Client: The target is a hydrolase with this sequence: MTGTSLMPRAMPHAQTITLADGASVAFAQAGSGEPIVLVHGSLCDYRYWEPQFAPLASTHRVLSLSLGHYFPTRELNCALPFSWSAHVQQIAAFIDEVVREPAHVVAHSRGAYLAFHLARRFPDRLRSVTLADPGGAVQGSDAPGVQAAGKDNPLRARAVALIEQGEVDAGLALFVDSVSRPGSWMQSPYGFKTMARDNAHTLRPQMAERMPAFAAHEAGAITVPVLLVGGEKSPSIFHRNIEWLHQRIDGARQMTITGASHGMNLAHPRAFNRAVLDFVNAQGRTRSSGNGM

The starting design is a helical minibinder: MSKEEEIEKLIKEFIDTIAYILLRKVSELFERFEKVLKESKKKGMSDEDVEKEFKKIYKEVLKEFLISFKIELKQLIKELEKVLKKED

A model of the two together, with the target as the first chain:
Amino acid sequence: MTGTSLMPRAMPHAQTITLADGASVAFAQAGSGEPIVLVHGSLCDYRYWEPQFAPLASTHRVLSLSLGHYFPTRELNCALPFSWSAHVQQIAAFIDEVVREPAHVVAHSRGAYLAFHLARRFPDRLRSVTLADPGGAVQGSDAPGVQAAGKDNPLRARAVALIEQGEVDAGLALFVDSVSRPGSWMQSPYGFKTMARDNAHTLRPQMAERMPAFAAHEAGAITVPVLLVGGEKSPSIFHRNIEWLHQRIDGARQMTITGASHGMNLAHPRAFNRAVLDFVNAQGRTRSSGNGM
Amino acid sequence: MSKEEEIEKLIKEFIDTIAYILLRKVSELFERFEKVLKESKKKGMSDEDVEKEFKKIYKEVLKEFLISFKIELKQLIKELEKVLKKED
Repeated sequence: MTGTSLMPRAMPHAQTITLADGASVAFAQAGSGEPIVLVHGSLCDYRYWEPQFAPLASTHRVLSLSLGHYFPTRELNCALPFSWSAHVQQIAAFIDEVVREPAHVVAHSRGAYLAFHLARRFPDRLRSVTLADPGGAVQGSDAPGVQAAGKDNPLRARAVALIEQGEVDAGLALFVDSVSRPGSWMQSPYGFKTMARDNAHTLRPQMAERMPAFAAHEAGAITVPVLLVGGEKSPSIFHRNIEWLHQRIDGARQMTITGASHGMNLAHPRAFNRAVLDFVNAQGRTRSSGNGM
Repeated sequence: MSKEEEIEKLIKEFIDTIAYILLRKVSELFERFEKVLKESKKKGMSDEDVEKEFKKIYKEVLKEFLISFKIELKQLIKELEKVLKKED
């Protein structure tokens, strides 16, 4: 009998690649079969998906991406613009050049905003898209005291100022608490805090960019299968975004993870992994050529 | 899938998840201890101050693990209850 370890393997270190347009991205990959690309949100990178990586890789080819400017690609991209639209292009190029076949994309928060636009602009690259707590604003949203996007958000502006003054943890706490609950940063695991510190430099350019609100005509044009995943205890902005998108994306599926908040994939990995795999596997049954070699 | 196969799958997934989380927390504990020892040599920390930092780290890591364990156990119980209520 071979003495195989019963312990799960750690996520491998990311490989860096320069895409044809000159942007550098990083990724970790494992497994075989239909590809699943994992796309992080604000302050995160490929390490965000550690609780998803090995479980999904047992049945699929899993690739966890760091977008340009996010750890470990900061220095490689220092001369290139930071923008949501450039990041959408990077995901599409990554699928073309590295994955080399249509993929399932699973994305969180700001990453889900990117994946929505990926599905809109590059549907042929996608087998499906899962949007977990999609960030951004919806067309016509106007709740008092809620959400200013970009440089009009005073909490984000203060967070950036603190980081640039060298008060990095205080600035990160202000941002993280604003997209979760007061005290979320303090209660965050050590590994998450380390990852956020490695990406603190991304908040200034993120604040400077303008991310257009989700538009009804754009949502109505989506033809790629969509799963919307929310946490039961997620901030109300994400519930509103999910409901608004669900009403406007034809055939979109929606689910809520009981007990979860914004970090649903980290805190409730089994429930999140099941939701993703059930959805992804259902797409294979509806395609006659579900052999995604 | 039979009821028995579903139960076995759920239990295996829970065990694998908890084992993974524990492994990652143990690795984190040793990495943070090593970092404290490196800082101690640079800053000349007393043995008492090093011990305080080790205790702080241990308590944080243990708390994080127990929170994760509770969440996953509650999820398992909920899933098993659904399986046990199914008609054959």

Where do they meet?

Consultant: The target site includes a loop around M7 to A10, a helical patch from E50 to P55, the P189 and Y190 pair, and a stretch from A267 to R274 bearing positively charged arginines. Every structure and outcome here is computed, and nothing is measured. Edits always refer to binder residues.

Client: Taking the start as the current lead, does the variant with E13→K, E72→M and L76→V hold on as well?

Consultant: No, it is predicted to hold less well. E13 and E72 form salt bridges with target R274 and R270, while L76 only grazes R270. The variant has no reliable placement, plausibly because those acids disappear and lysine faces a like charge.

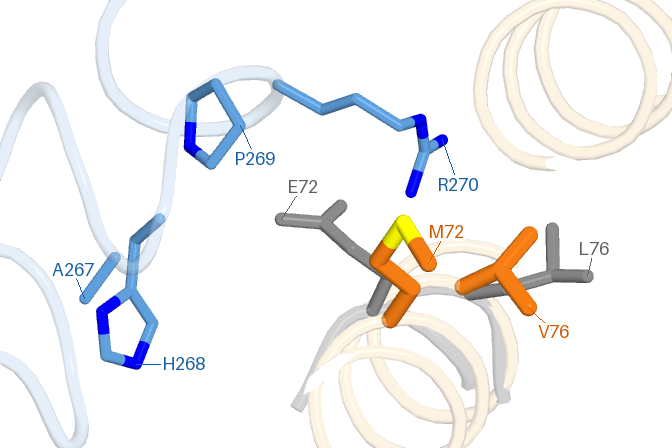
E72→M and L76→V near target P269 and R270, overlaid on the lead's pose, with old side chains gray, new ones orange and target residues blue. Throughout, dashed lines are the polar contacts of just the one model drawn; the discussion ignores those that don't recur across predictions.

Client: Is R24→Y likely to harm binding?

Consultant: Yes, it is predicted to be harmful. R24 lies against target E50 and pairs with its charge. With tyrosine, no clear binding mode emerges; the ring may fit poorly while offering nothing to replace that pairing.

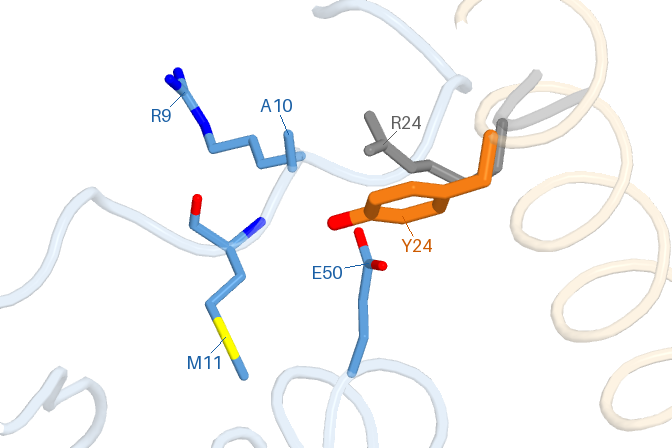
R24→Y near target A10 and E50, overlaid on the lead's pose.

Client: Assume L10→Y, T17→P and R24→L are introduced. Does binding drop?

Consultant: Yes, it is predicted to drop. L10 skims target R270 and R274, T17 rests against R270, and R24 meets E50. The variant's position is uncertain. Proline may disrupt the first helix, though this step cannot separate the edits.

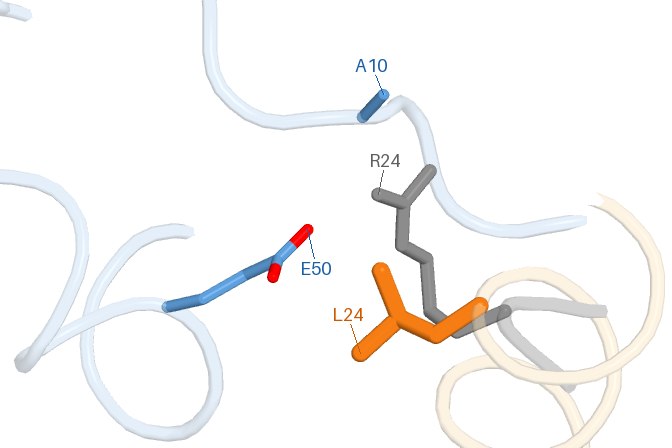
R24→L near target A10 and E50, overlaid on the lead's pose.

Client: How does K35→F with E72→Y and Q75→V compare with the current lead?

Consultant: Its predicted affinity falls short. K35 brushes target Y190, and Q75 brushes R270 and A271. With no dependable pose to inspect, I suspect the loss of E72's salt bridge to R270.

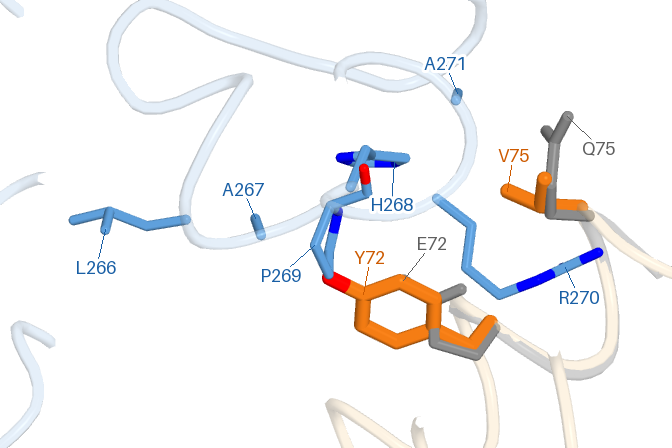
E72→Y and Q75→V near target R270 and A271, overlaid on the lead's pose.

Client: If we swap in E13→D, Y20→E and E64→A, does the binder hold differently?

Consultant: Yes, its modelled hold weakens, and its placement becomes unclear. Y20 touches target P8 and hydrogen-bonds to E50, which could repel a glutamate. Shortening the other side chains may also cost E13's reach to target R274 and E64's contact with P189.

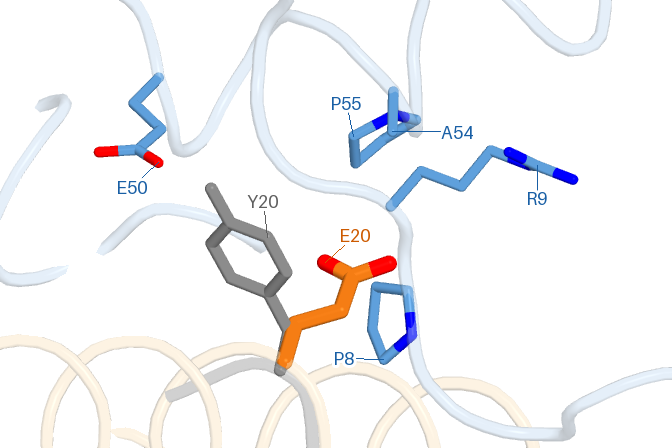
Y20→E near target P8 and E50, overlaid on the lead's pose.

Client: Would Y20→W, R24→V and L76→V be a gain or a loss?

Consultant: A predicted loss, without a trustworthy pose. Y20's hydroxyl and R24's charge, both directed at target E50, are gone, and tryptophan may crowd the area. L76's slight contact with target R270 offers little explanation.

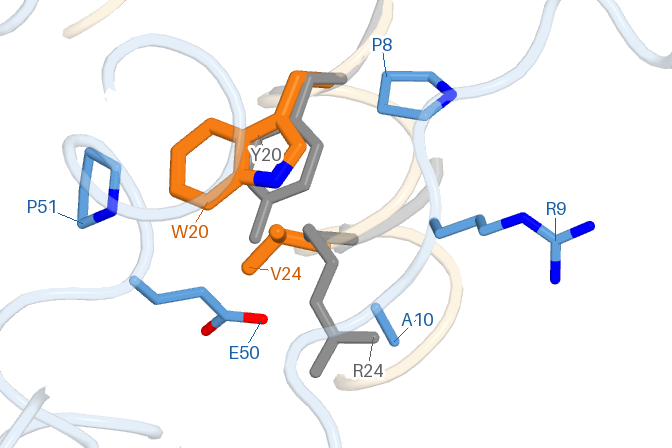
Y20→W and R24→V near target P8 and E50, overlaid on the lead's pose.

Client: Does the variant with Y20→L, R24→I and F30→Y hold on as well?

Consultant: Yes, and far better in the prediction, so it becomes the current lead. Position 20 trades target P8 and E50 for P51 and P55. I24 still touches E50, without a salt bridge, and Y30 reaches target M7, where F30 has no steady contact. Elsewhere, E13 gains packing against target R270, while L23 leaves M7 and E72 loses its packing against P269 and R270.

Nonpolar contact with the prolines and methionine may explain the gain, but no edit earns the credit alone. The original polar bonds to target E50 appear dispensable in this combination.

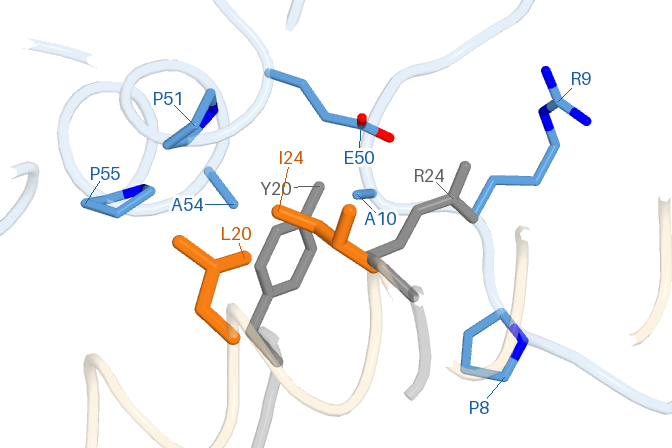
Y20→L and R24→I near target E50, P51 and P55.

Client: Are T17→E, E28→R and I71→L likely to be harmful?

Consultant: Yes, the prediction is much worse, with no settled pose. In the current lead, T17 meets target R270, E28 meets Y190, and I71 meets H268. The charge reversal or altered shapes could spoil these fits, but the contacts identify no culprit.

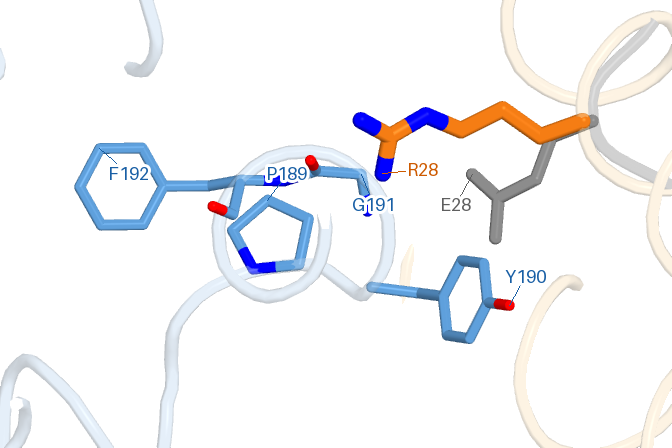
E28→R near target P189 and Y190, overlaid on the lead's pose.

Client: Assume E13→Q, R32→K and E64→D go in. Does binding drop?

Consultant: Yes, it is predicted to drop sharply, leaving the placement uncertain. Glutamine cannot keep E13's salt bridge to target R274. Lysine lacks the flat tip of R32, which lies against target Y190, and aspartate may be too short for E64's hydrogen bond to the Y190 backbone.

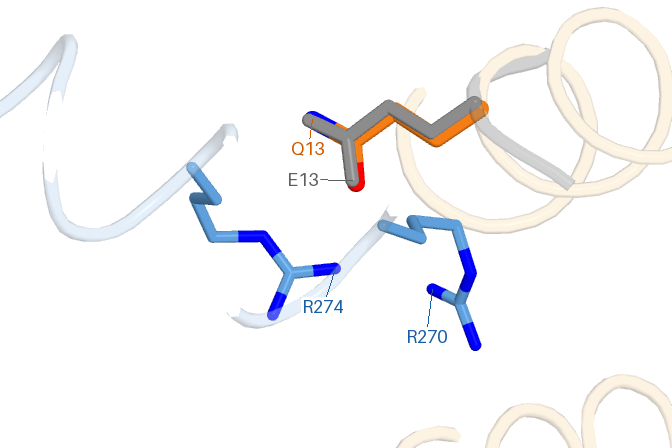
E13→Q near target R270 and R274, overlaid on the lead's pose.

Client: How does R32→L alone compare with the current lead?

Consultant: It falls far short in predicted affinity and finds no convincing pose. This isolates position 32. Arginine's long chain and flat, charged end can lie favorably against an aromatic ring such as target Y190, and leucine probably cannot reproduce that fit.

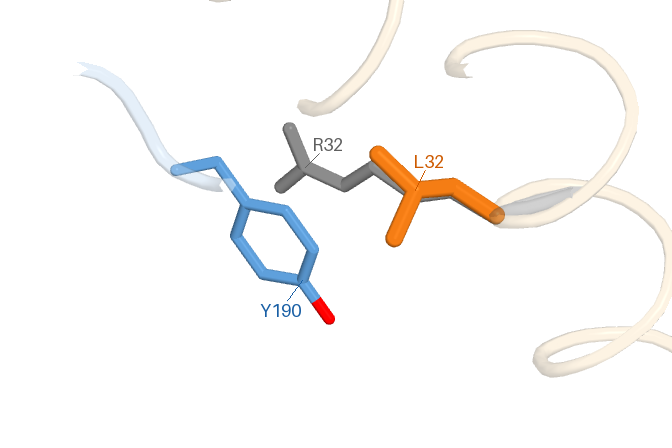
R32→L near target Y190, overlaid on the lead's pose.

Client: If we swap in R32→G, I71→W and E79→L, does the hold change?

Consultant: Yes, the computed hold is much weaker, with no reliable arrangement. Glycine removes the side chain facing target Y190, tryptophan may crowd H268, and leucine cannot keep E79's salt bridges to R270 and R274. Any could contribute.

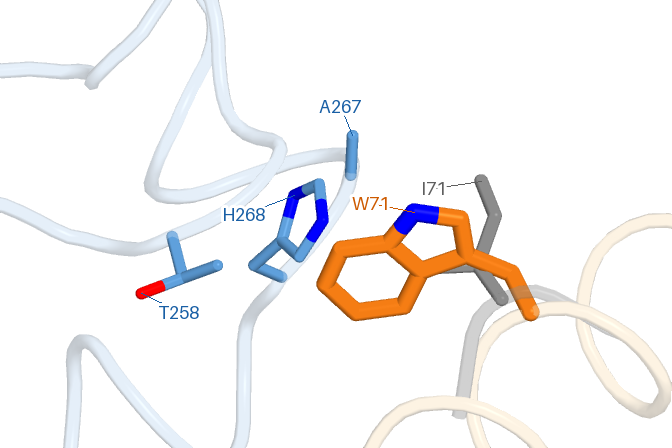
I71→W near target A267 and H268, overlaid on the lead's pose.

Client: Would L20→N be a gain or a loss?

Consultant: A predicted gain, making this the current lead. L20 touches target P51 and P55, whereas N20 keeps only P55. The contacts do not explain the improvement. A compact, neutral polar side chain may simply suit this spot.

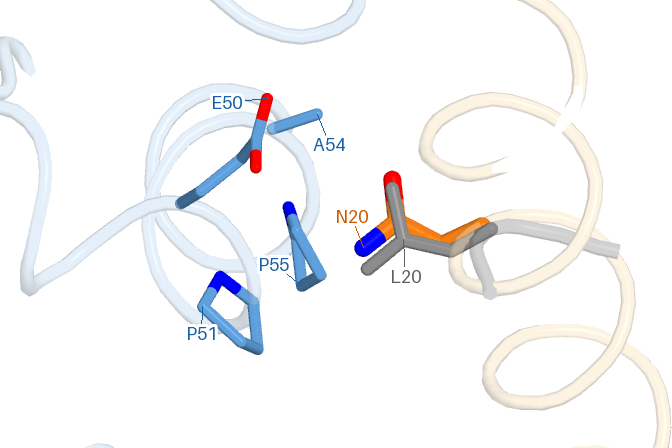
L20→N near target P51 and P55.

Client: Does the variant with L10→M, E28→V and E64→M hold on as well?

Consultant: No, it is predicted to hold far less well, and its position is unresolved. L10 is marginal to the interface, but E28 touches target Y190, and E64 meets P189 and the Y190 backbone. Methionine cannot replace that hydrogen bond, and valine may lack the reach.

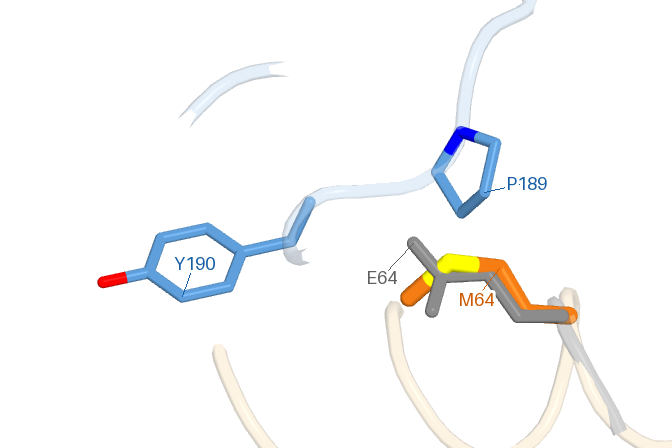
E64→M near target P189 and Y190, overlaid on the lead's pose.

Client: Are R32→T, K35→F and E72→Y likely to be harmful?

Consultant: Yes, severely so in the prediction, with no clear pose. R32 rests against target Y190, which K35 only skims. E72 forms a salt bridge with target R270 and hydrogen-bonds to its backbone. Losing the arginine, the acid or both is a plausible cause.

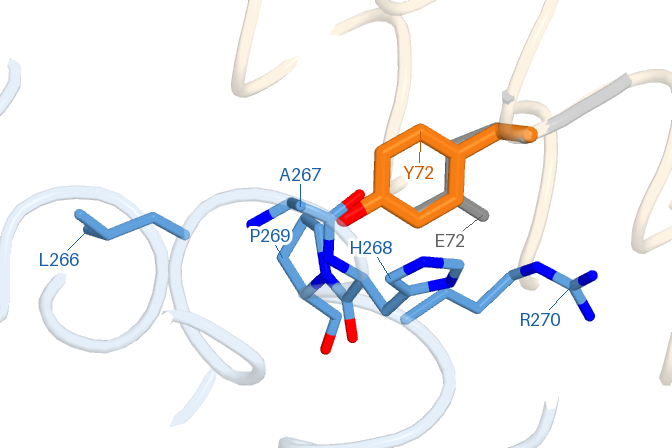
E72→Y near target P269 and R270, overlaid on the lead's pose.

Client: Which design is best overall?

Consultant: The one carrying Y20→N, R24→I and F30→Y. It is predicted to bind far better than the start, with a confidently modelled interface. Its sequence is: MSKEEEIEKLIKEFIDTIANILLIKVSELYERFEKVLKESKKKGMSDEDVEKEFKKIYKEVLKEFLISFKIELKQLIKELEKVLKKED

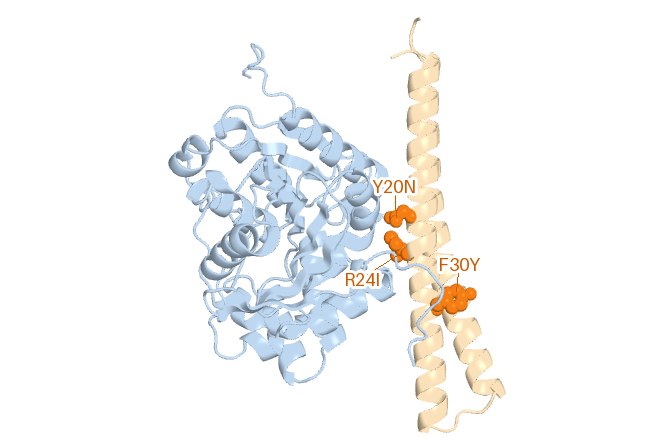
The final complex, with the target pale blue, the binder pale orange and side chains that differ from the start as orange spheres.

Client: What does this target want from a binder?

Consultant: The predictions favor acids at binder positions 13, 72 and 79, facing target R270 and R274, supported by T17 against R270 and I71 against H268. Around target Y190, they favor binder R32, with E28 alongside and E64 bonding to the backbone.

Binder position 20 does best with a compact, neutral asparagine beside target P55. Binder L23, I24, V26 and Y30 supply largely nonpolar cover for target M7, P8 and A10, with I24 also touching E50, while binder E31 pairs with target R9.

The predictions argue against replacing binder R32, removing the acids, placing bulky rings or an acid near target E50, and putting proline within the helix. Only the preferences at positions 20, 24 and 32 have support from single edits; the rest are inferred from contacts and combined changes.